# Side-chain substitutions in a minibinder against a VCBS repeat-containing protein

## The starting design

The starting design is an 86-residue helical minibinder that rests its second helix against a VCBS repeat-containing protein from an Acidobacteriota bacterium.

Target sequence: MNKFNLKSLLLLLVSFFFLNYSASAQKNHEPTITKRIGYLKTPNKQLEAVLRKWRGTDTTHEIRYHYNKIDLNGDKKPDAIVFVSGDSICGTGGCELLIFKGIGKKFELITETSVSRPPIWVSSAKTKGWSDLIFYNSGGGIKPYYSHLKFDGKSYPENPSVEPEVKGKIKVIEYLSGIDSYETGFLLK

Starting binder sequence: GVQEEAKAFIDKVIAQQKALVKDTPEQKALFRQFVGEQNFIHMIFVNVMRNNPDLSEEEKKNKLAGLKLLATATAEKFQNLLKGTQ

Computed backbone of the complex, before any changes:
């Protein structure tokens, strides 16, 4: 039986090498939350179809999802922000967030991020037609911070935790609010 | 600069390991975990750069070398895990 313990060993090594040199000198910039929108409480069949395509045929590892629908690109077709969790998905820095473009009754995967945590914050500011996103980054002994993600024409960045820190007051709406346990996510069969 | 070089190195390591992944659910799951850990190494590096803006160019290059060593070591362990699934 293969045992995947890379996460635990990596955390110890990374923390030892990098944190011995760290000092906190950075300003802490936080977005201004104007509204909170809780994750949706009804499973979505169309979304689960594309999530199964993304997962592949492996049903031996339990995977759960939480989601919201939102029009990110102004085309009046709801897109989806999907937080995916499970032992095969999550690591020290977080889990995965998937962003799907809505195309009528179906969804197209446009972004897969790692090192991600709910909630996700959405700005009214747009880049290349898509709303800017804000992520909260923590773990591994880092000083937690908010990063500012911009759409590049094809995708959002795949690693939110290396994007520029939020500067100034930016007004956002919180999505995927109220996830107190990943166990409340819908099981992806 | 060192931040651009770190991103390029992490992206290169991920792409190289992706080429080794068979189209099986177990190996795909291992690869997702590997990508997450590479991105975590990258996050720690960026955090050190942000929190220590007064580092010399030599000190920055030493930290970049540390990132490369960790990324390479975890890639080698990932390769061994792939072999164990055969």
């Amino acid at each position: 039986m293969n045992k995947f313990n890379l996460k635990s060993l990596l955390l110890l090594l990374v923390s030892f090498f990098f944190l011995n040199y760290s000092a906190s000198a950075q300003k802490n910039h936080e977005p201004t939350i104007t509204k909170r929108i809780g994750y949706l409480k009804t499973p979505n069949k169309q979304l689960e179809a594309v999530l199964r395509k993304w997962r592949g045929t492996d049903t031996t590892h339990e995977i759960r999802y939480h989601y919201n629908k939102i029009d990110l690109n102004g085309d009046k077709k709801p897109d989806a922000i999907v937080f995916v969790s499970g032992d095969s998905i999550c690591g020290t820095g977080g889990c995965e967030l998937l962003i799907f473009k809505g195309i009528g009754k179906k969804f197209e995967l446009i972004t897969e991020t790692s090192v991600s945590r709910p909630p996700i914050w959405v700005s009214s500011a747009k880049t290349k037609g898509w709303s800017d996103l804000i992520f909260y980054n923590s773990g591994g002994g880092i000083k937690p911070y908010y990063s500012h993600l911009k759409f590049d024409g094809k995708s959002y960045p795949e690693n939110p935790s290396v994007e520029p820190e939020v500067k100034g007051k930016i007004k956002v709406i919180e999505y995927l609010s109220g996830i107190d346990s990943y166990e409340t996510g819908f099981l992806l069969k | 600069g060192v931040q651009e070089e770190a991103k390029a190195f992490i992206d290169k390591v991920i792409a190289q390991q992706k080429a080794l992944v068979k189209d099986t659910p177990e190996q795909k799951a291992l690869f997702r975990q590997f990508v997450g850990e590479q991105n975590f190494i990258h996050m720690i590096f960026v955090n050190v750069m942000r929190n220590n803006p007064d580092l010399s160019e030599e000190e920055k290059k030493n930290k970049l070398a540390g990132l490369k060593l960790l990324a390479t070591a975890t890639a080698e362990k990932f390769q061994n895990l792939l072999k164990g699934t055969q």

At one end of this helix, binder P25, R32 and Q33 meet target T57, W54 and S88, respectively. In the middle, binder N39 hydrogen-bonds to target S114 and N159, and F40 lies against the target's glycine-rich loops. Farther along, binder H42, M43, V46 and N47 cover a patch formed by target I142, S161 and V162, and R50 reaches target Y145.

All structures and binding effects described here are computed, not measured. Each mutant is built on, and compared with, the best design so far, called the baseline.

## V35T and M43R

Binder V35 grazes target S114, while M43 packs against target I142 and S161. The V35T/M43R mutant is predicted to bind far less avidly than the baseline, and no reliable pose emerges. Arginine plausibly suffers from bringing a charge against nonpolar I142, but threonine, which favors helices poorly, may share the blame.

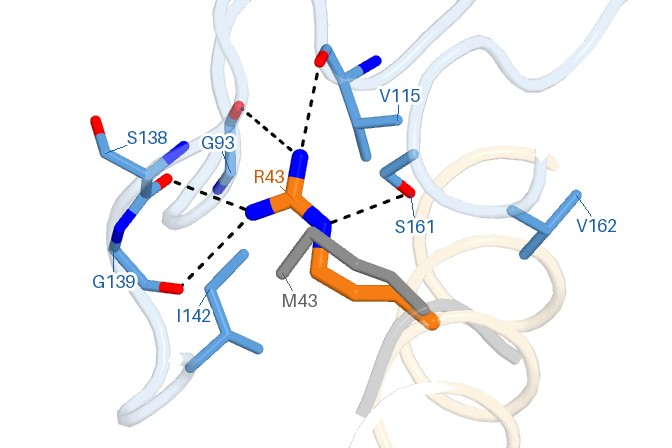
M43R near target I142, S161 and V162, with the old side chain gray, the new one orange and target residues blue. Dashes in these pictures mark polar contacts in a single prediction; only those that persist from model to model count as bonds in the text.

## I44K and F45Y

Binder I44 rests on target G140, and F45 has no stable target contact. If I44K and F45Y are applied, predicted binding falls sharply, leaving no dependable pose. Burying a lysine against the target could be costly, although the added hydroxyl at position 45 might also disturb the binder's own packing.

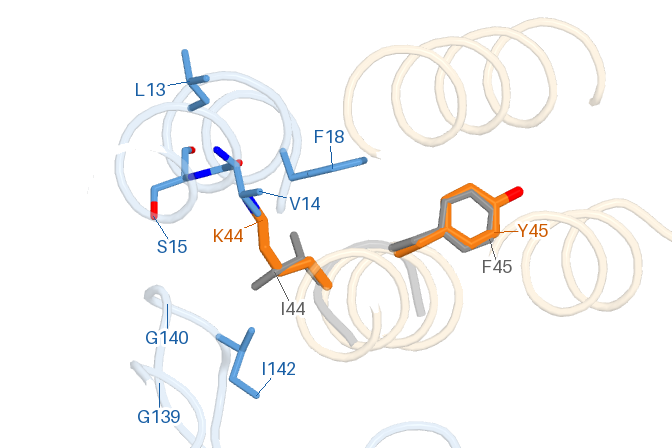
I44K and F45Y, laid onto the earlier pose, near target V14, F18 and G140.

## F40M and N52Y

Binder F40 packs against target T92, G93, G139 and G140, while N52 lies in a loop without a steady partner. In the model, the F40M/N52Y mutant seems to bind about as strongly as the baseline. M40 touches target G93 and V115, Y52 remains unengaged, and the pose shifts, with binder I44 leaving G140. A flexible nonpolar chain can apparently stand in for the ring, but the pair offers no gain and is not kept.

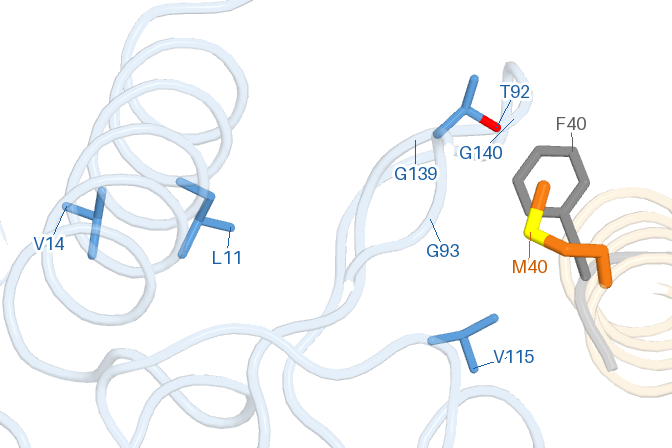
F40M among target T92, G93, V115 and G139.

## N47K

Binder N47 lies against target I142. With N47K, the binder is expected to end up binding much worse, and it cannot be placed with confidence. The likely difficulty is a positive charge set beside both nonpolar I142 and the target's own K143.

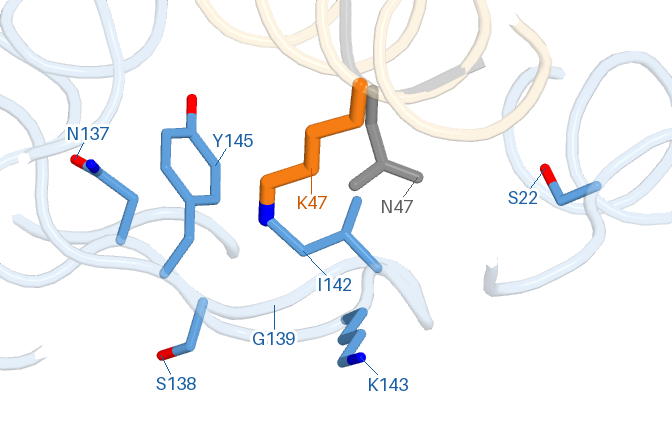
N47K, laid onto the earlier pose, near target I142, K143 and Y145.

## I44L

This substitution exchanges binder I44, which sits on target G140, for its isomer. I44L is predicted to preserve affinity. Leucine only brushes target G140 and I142, which suggests that the exact shape of a nonpolar side chain matters little here. The baseline keeps isoleucine.

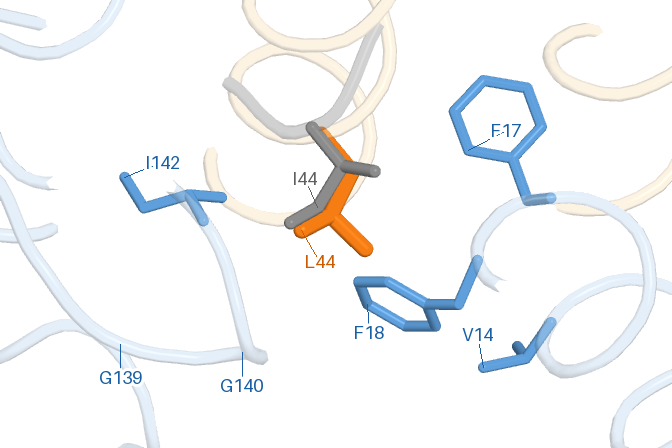
I44L beside target F18, G140 and I142.

## Q33D

Binder Q33 hydrogen-bonds to the backbone of target D87 and S88 and packs against S88. The Q33D mutant's predicted affinity sinks far below the baseline, with no credible pose. Aspartate is shorter, cannot donate a hydrogen bond and brings a negative charge toward D87, any of which could undo this attachment.

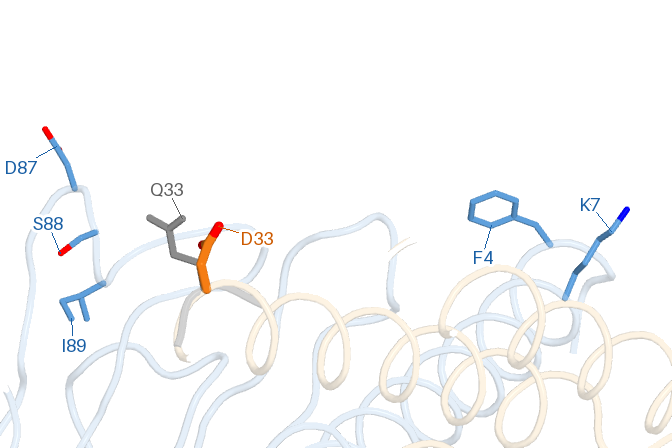
Q33D near target D87, S88 and I89.

## N51R

Binder N51 makes only glancing contact with target K143. The N51R mutant is expected to bind far less avidly than the baseline, and its placement is uncertain. As with N47K, repulsion from K143 is a reasonable explanation, though arginine's bulk may contribute.

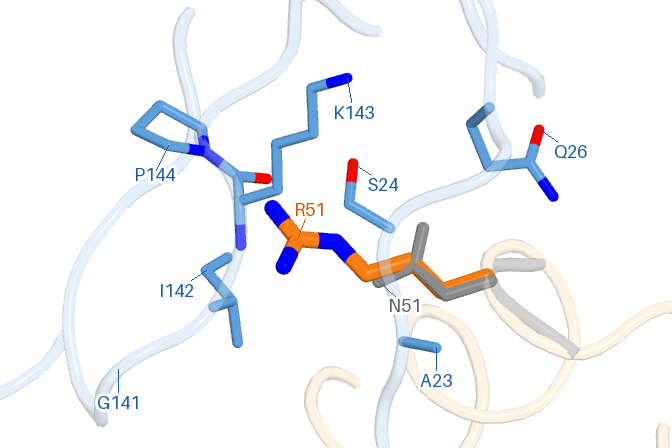
N51R, laid onto the earlier pose, near target Q26, I142 and K143.

## A73L

Binder A73, in the third helix, has no lasting contact with the target. If A73L is applied, predicted binding goes up, and this mutant becomes the baseline. The pose shifts, yet L73 makes no steady target contact either, so its contacts do not explain the gain. An effect on packing within the binder is one possibility.

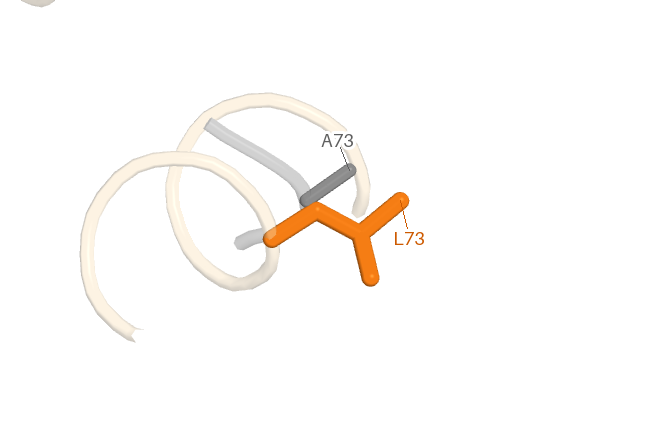
A73L, with no target residue close enough to be drawn.

## N39T

Binder N39 hydrogen-bonds to target S114 through its side chain and to N159 through its backbone, and also packs against N159. The model suggests that the N39T mutant binds much less strongly than the baseline, and yields no trustworthy pose. Threonine branches right next to the backbone, which may strain the helix or crowd its close approach to N159.

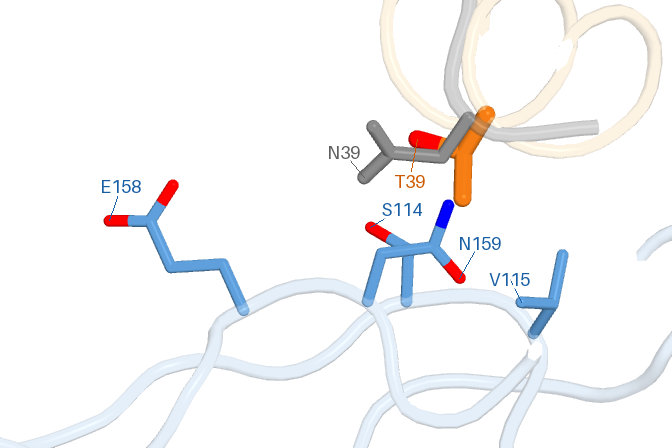
N39T near target S114, E158 and N159.

## I14K

Binder I14, in the first helix, has no regular partner on the target. With I14K, the binder ends up with better predicted binding, and the substitution joins A73L in the baseline. K14 forms a salt bridge with target E158. This pairing probably accounts for the gain, even though binder D11 now also lies near the like-charged E158.

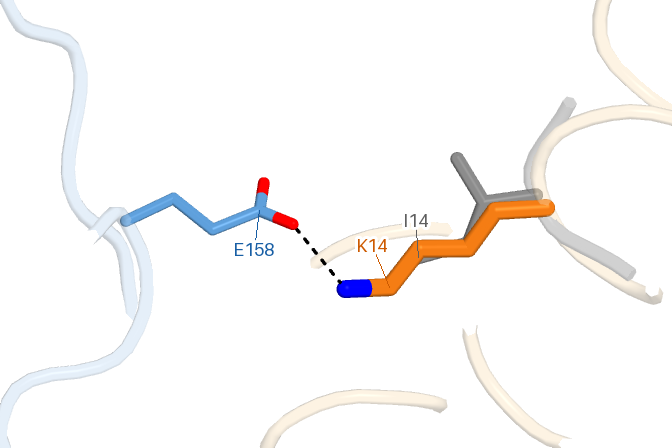
Binder substitution I14K beside target E158.

## V35L

In the current baseline, binder V35 lightly touches target S114 and E158. V35L is computed to be affinity-preserving and is not retained. L35 still skims S114. Elsewhere, target V115 trades binder M43 for N39 and F40, and binder R50 gains a hydrogen bond to the backbone of target E163. Position 35 appears too peripheral for extra bulk to help.

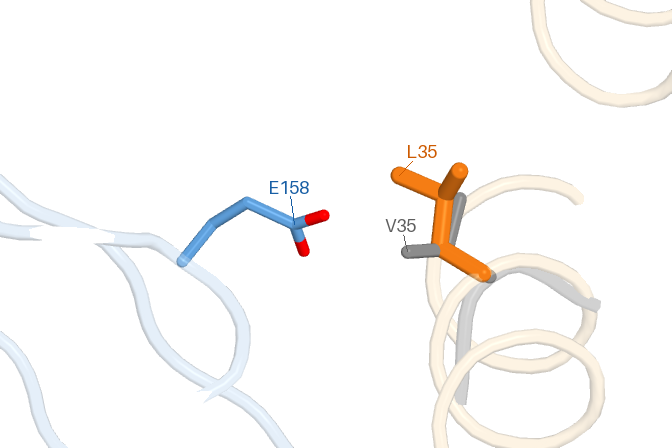
V35L near target E158.

## N47Q and R50M

Binder N47 now packs on target I142 and hydrogen-bonds to the backbone of K143, while R50 lies against target Y145. The N47Q/R50M mutant's modelled affinity drops far below the baseline. Q47 keeps the asparagine's contacts and adds packing on K143, and M50 still meets Y145. However, the pose shifts: binder Q33 loses its hydrogen bond to the backbone of target S88, M43 leaves V115, and I44 leaves G140. These distant losses may explain the decline, but neither substitution can be singled out.

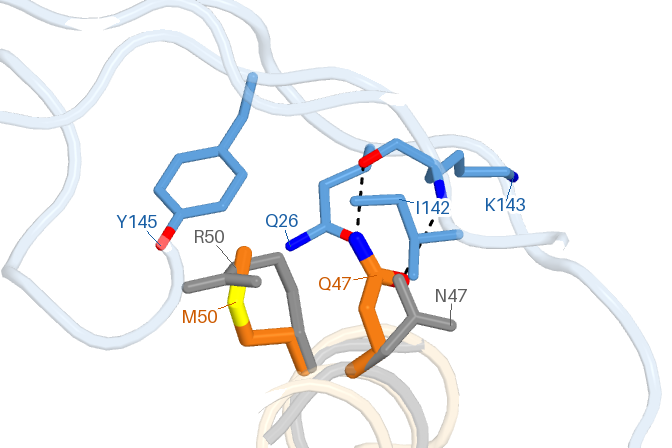
N47Q and R50M near target I142, K143 and Y145, with the old binder laid onto the new pose.

## N47W and L67F

Binder N47 again starts against target I142 and the K143 backbone, while L67, in the third helix, has no steady target contact. The N47W/L67F mutant is predicted to bind more avidly than the baseline and replaces it.

W47 spreads across target I142, K143 and Y145 and keeps the hydrogen bond to the K143 backbone, whereas F67 just grazes target F17. As the pose shifts, binder N39 gains packing on V115 and a hydrogen bond to E158, and F40 gains G139. Binder M43, I44 and R50 lose contact with V115, G140 and Y145, respectively. Tryptophan's broad, uncharged ring and hydrogen-bond donor seem well suited to this patch, though the gain belongs to the two substitutions together.

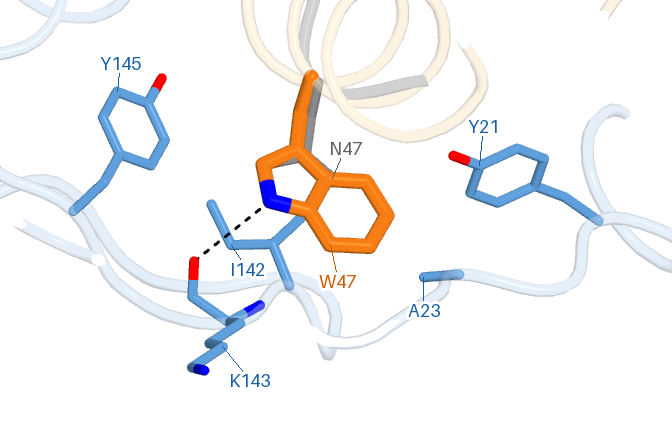
N47W near target I142, K143 and Y145, with the old binder laid onto the new pose.

## N39D

Binder N39 now hydrogen-bonds to target S114 and E158, packs against V115 and N159, and retains its backbone bond to N159. If N39D is applied, predicted binding stays flat, so the baseline stands. D39 keeps these contacts except the bond to E158, and adds packing on S114. Binder K14 loses its salt bridge with E158, but the unfavorable approach of D11 disappears too, perhaps offsetting the loss. Aspartate shares asparagine's shape, which may explain why it is tolerated where threonine is not.

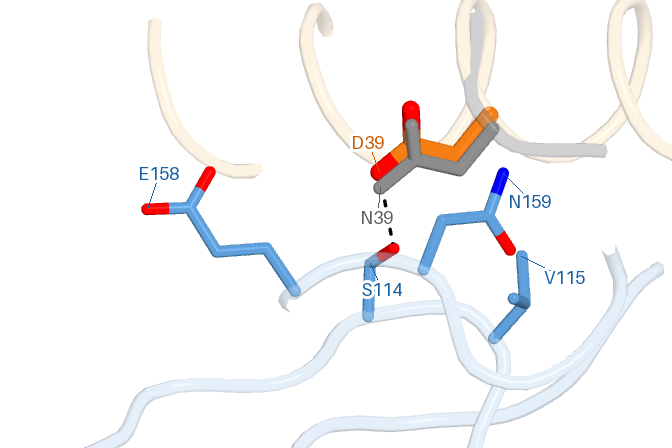
N39D among target S114, V115, E158 and N159.

## N39G

This substitution removes the binder N39 side chain that engages target S114, V115, E158 and N159. In the model, the N39G mutant appears to bind less strongly than the baseline and is set aside. Only the backbone hydrogen bond to N159 survives. The side-chain contacts therefore probably contribute, although glycine may also loosen the helix.

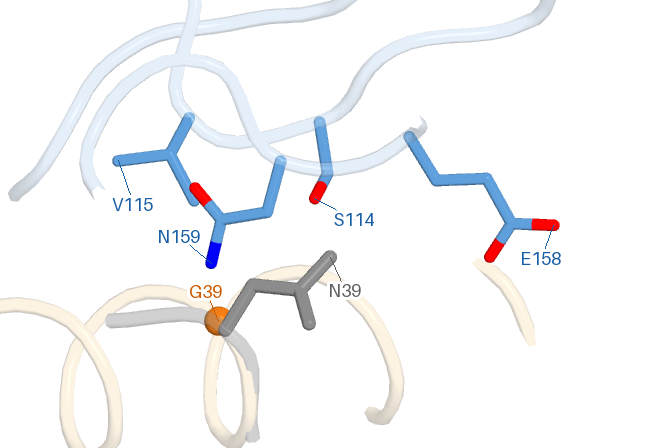
N39G among target S114, V115, E158 and N159.

## E37H

Binder E37 makes marginal contact with target L10. As for E37H, the binder is expected to bind about as well as before, and glutamate stays. H37 packs against target L6, a contact that apparently adds little.

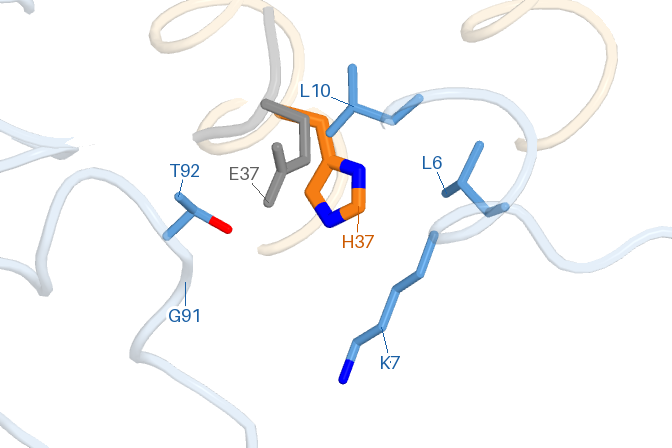
E37H near target L6, K7 and L10.

## The resulting design

The best design carries I14K, N47W, L67F and A73L. It has a confidently modelled interface and is predicted to bind far better than the starting design.

Final binder sequence: GVQEEAKAFIDKVKAQQKALVKDTPEQKALFRQFVGEQNFIHMIFVWVMRNNPDLSEEEKKNKLAGFKLLATLTAEKFQNLLKGTQ

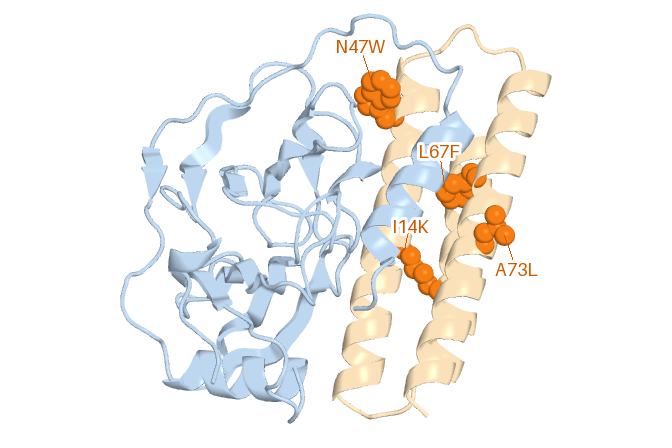
The final complex, with the target pale blue, the binder pale orange and side chains that differ from the start as orange spheres.

## What this target wants from a binder

The predictions favor an interface carried by the second helix, with a nonpolar face flanked by hydrogen bonds. Binder F40 covers the glycine-rich loops, M43 meets target I142, and H42 and V46 cover target V162. Binder F40, I41, I44, V48 and L70 also pack against the target's hydrophobic N-terminal stretch. Methionine at 40 and leucine at 44 appear tolerable.

Among polar positions, the predictions favor keeping Q33 to bond with the target's D87 backbone, and asparagine or aspartate at 39 to reach target S114. Binder R32, which bonds to the backbone of target W54 and pairs with E112, is untested. Lysine at 14, opposite target E158, is favored, as are tryptophan at 47 together with F67, and leucine at 73 for reasons the contacts leave open.

The predictions disfavor positive charge at 47 or 51 near target K143, aspartate at 33, and threonine or glycine at 39. Charged residues at 43 and 44 and the loss of R50 also look risky, though each is seen only alongside another substitution.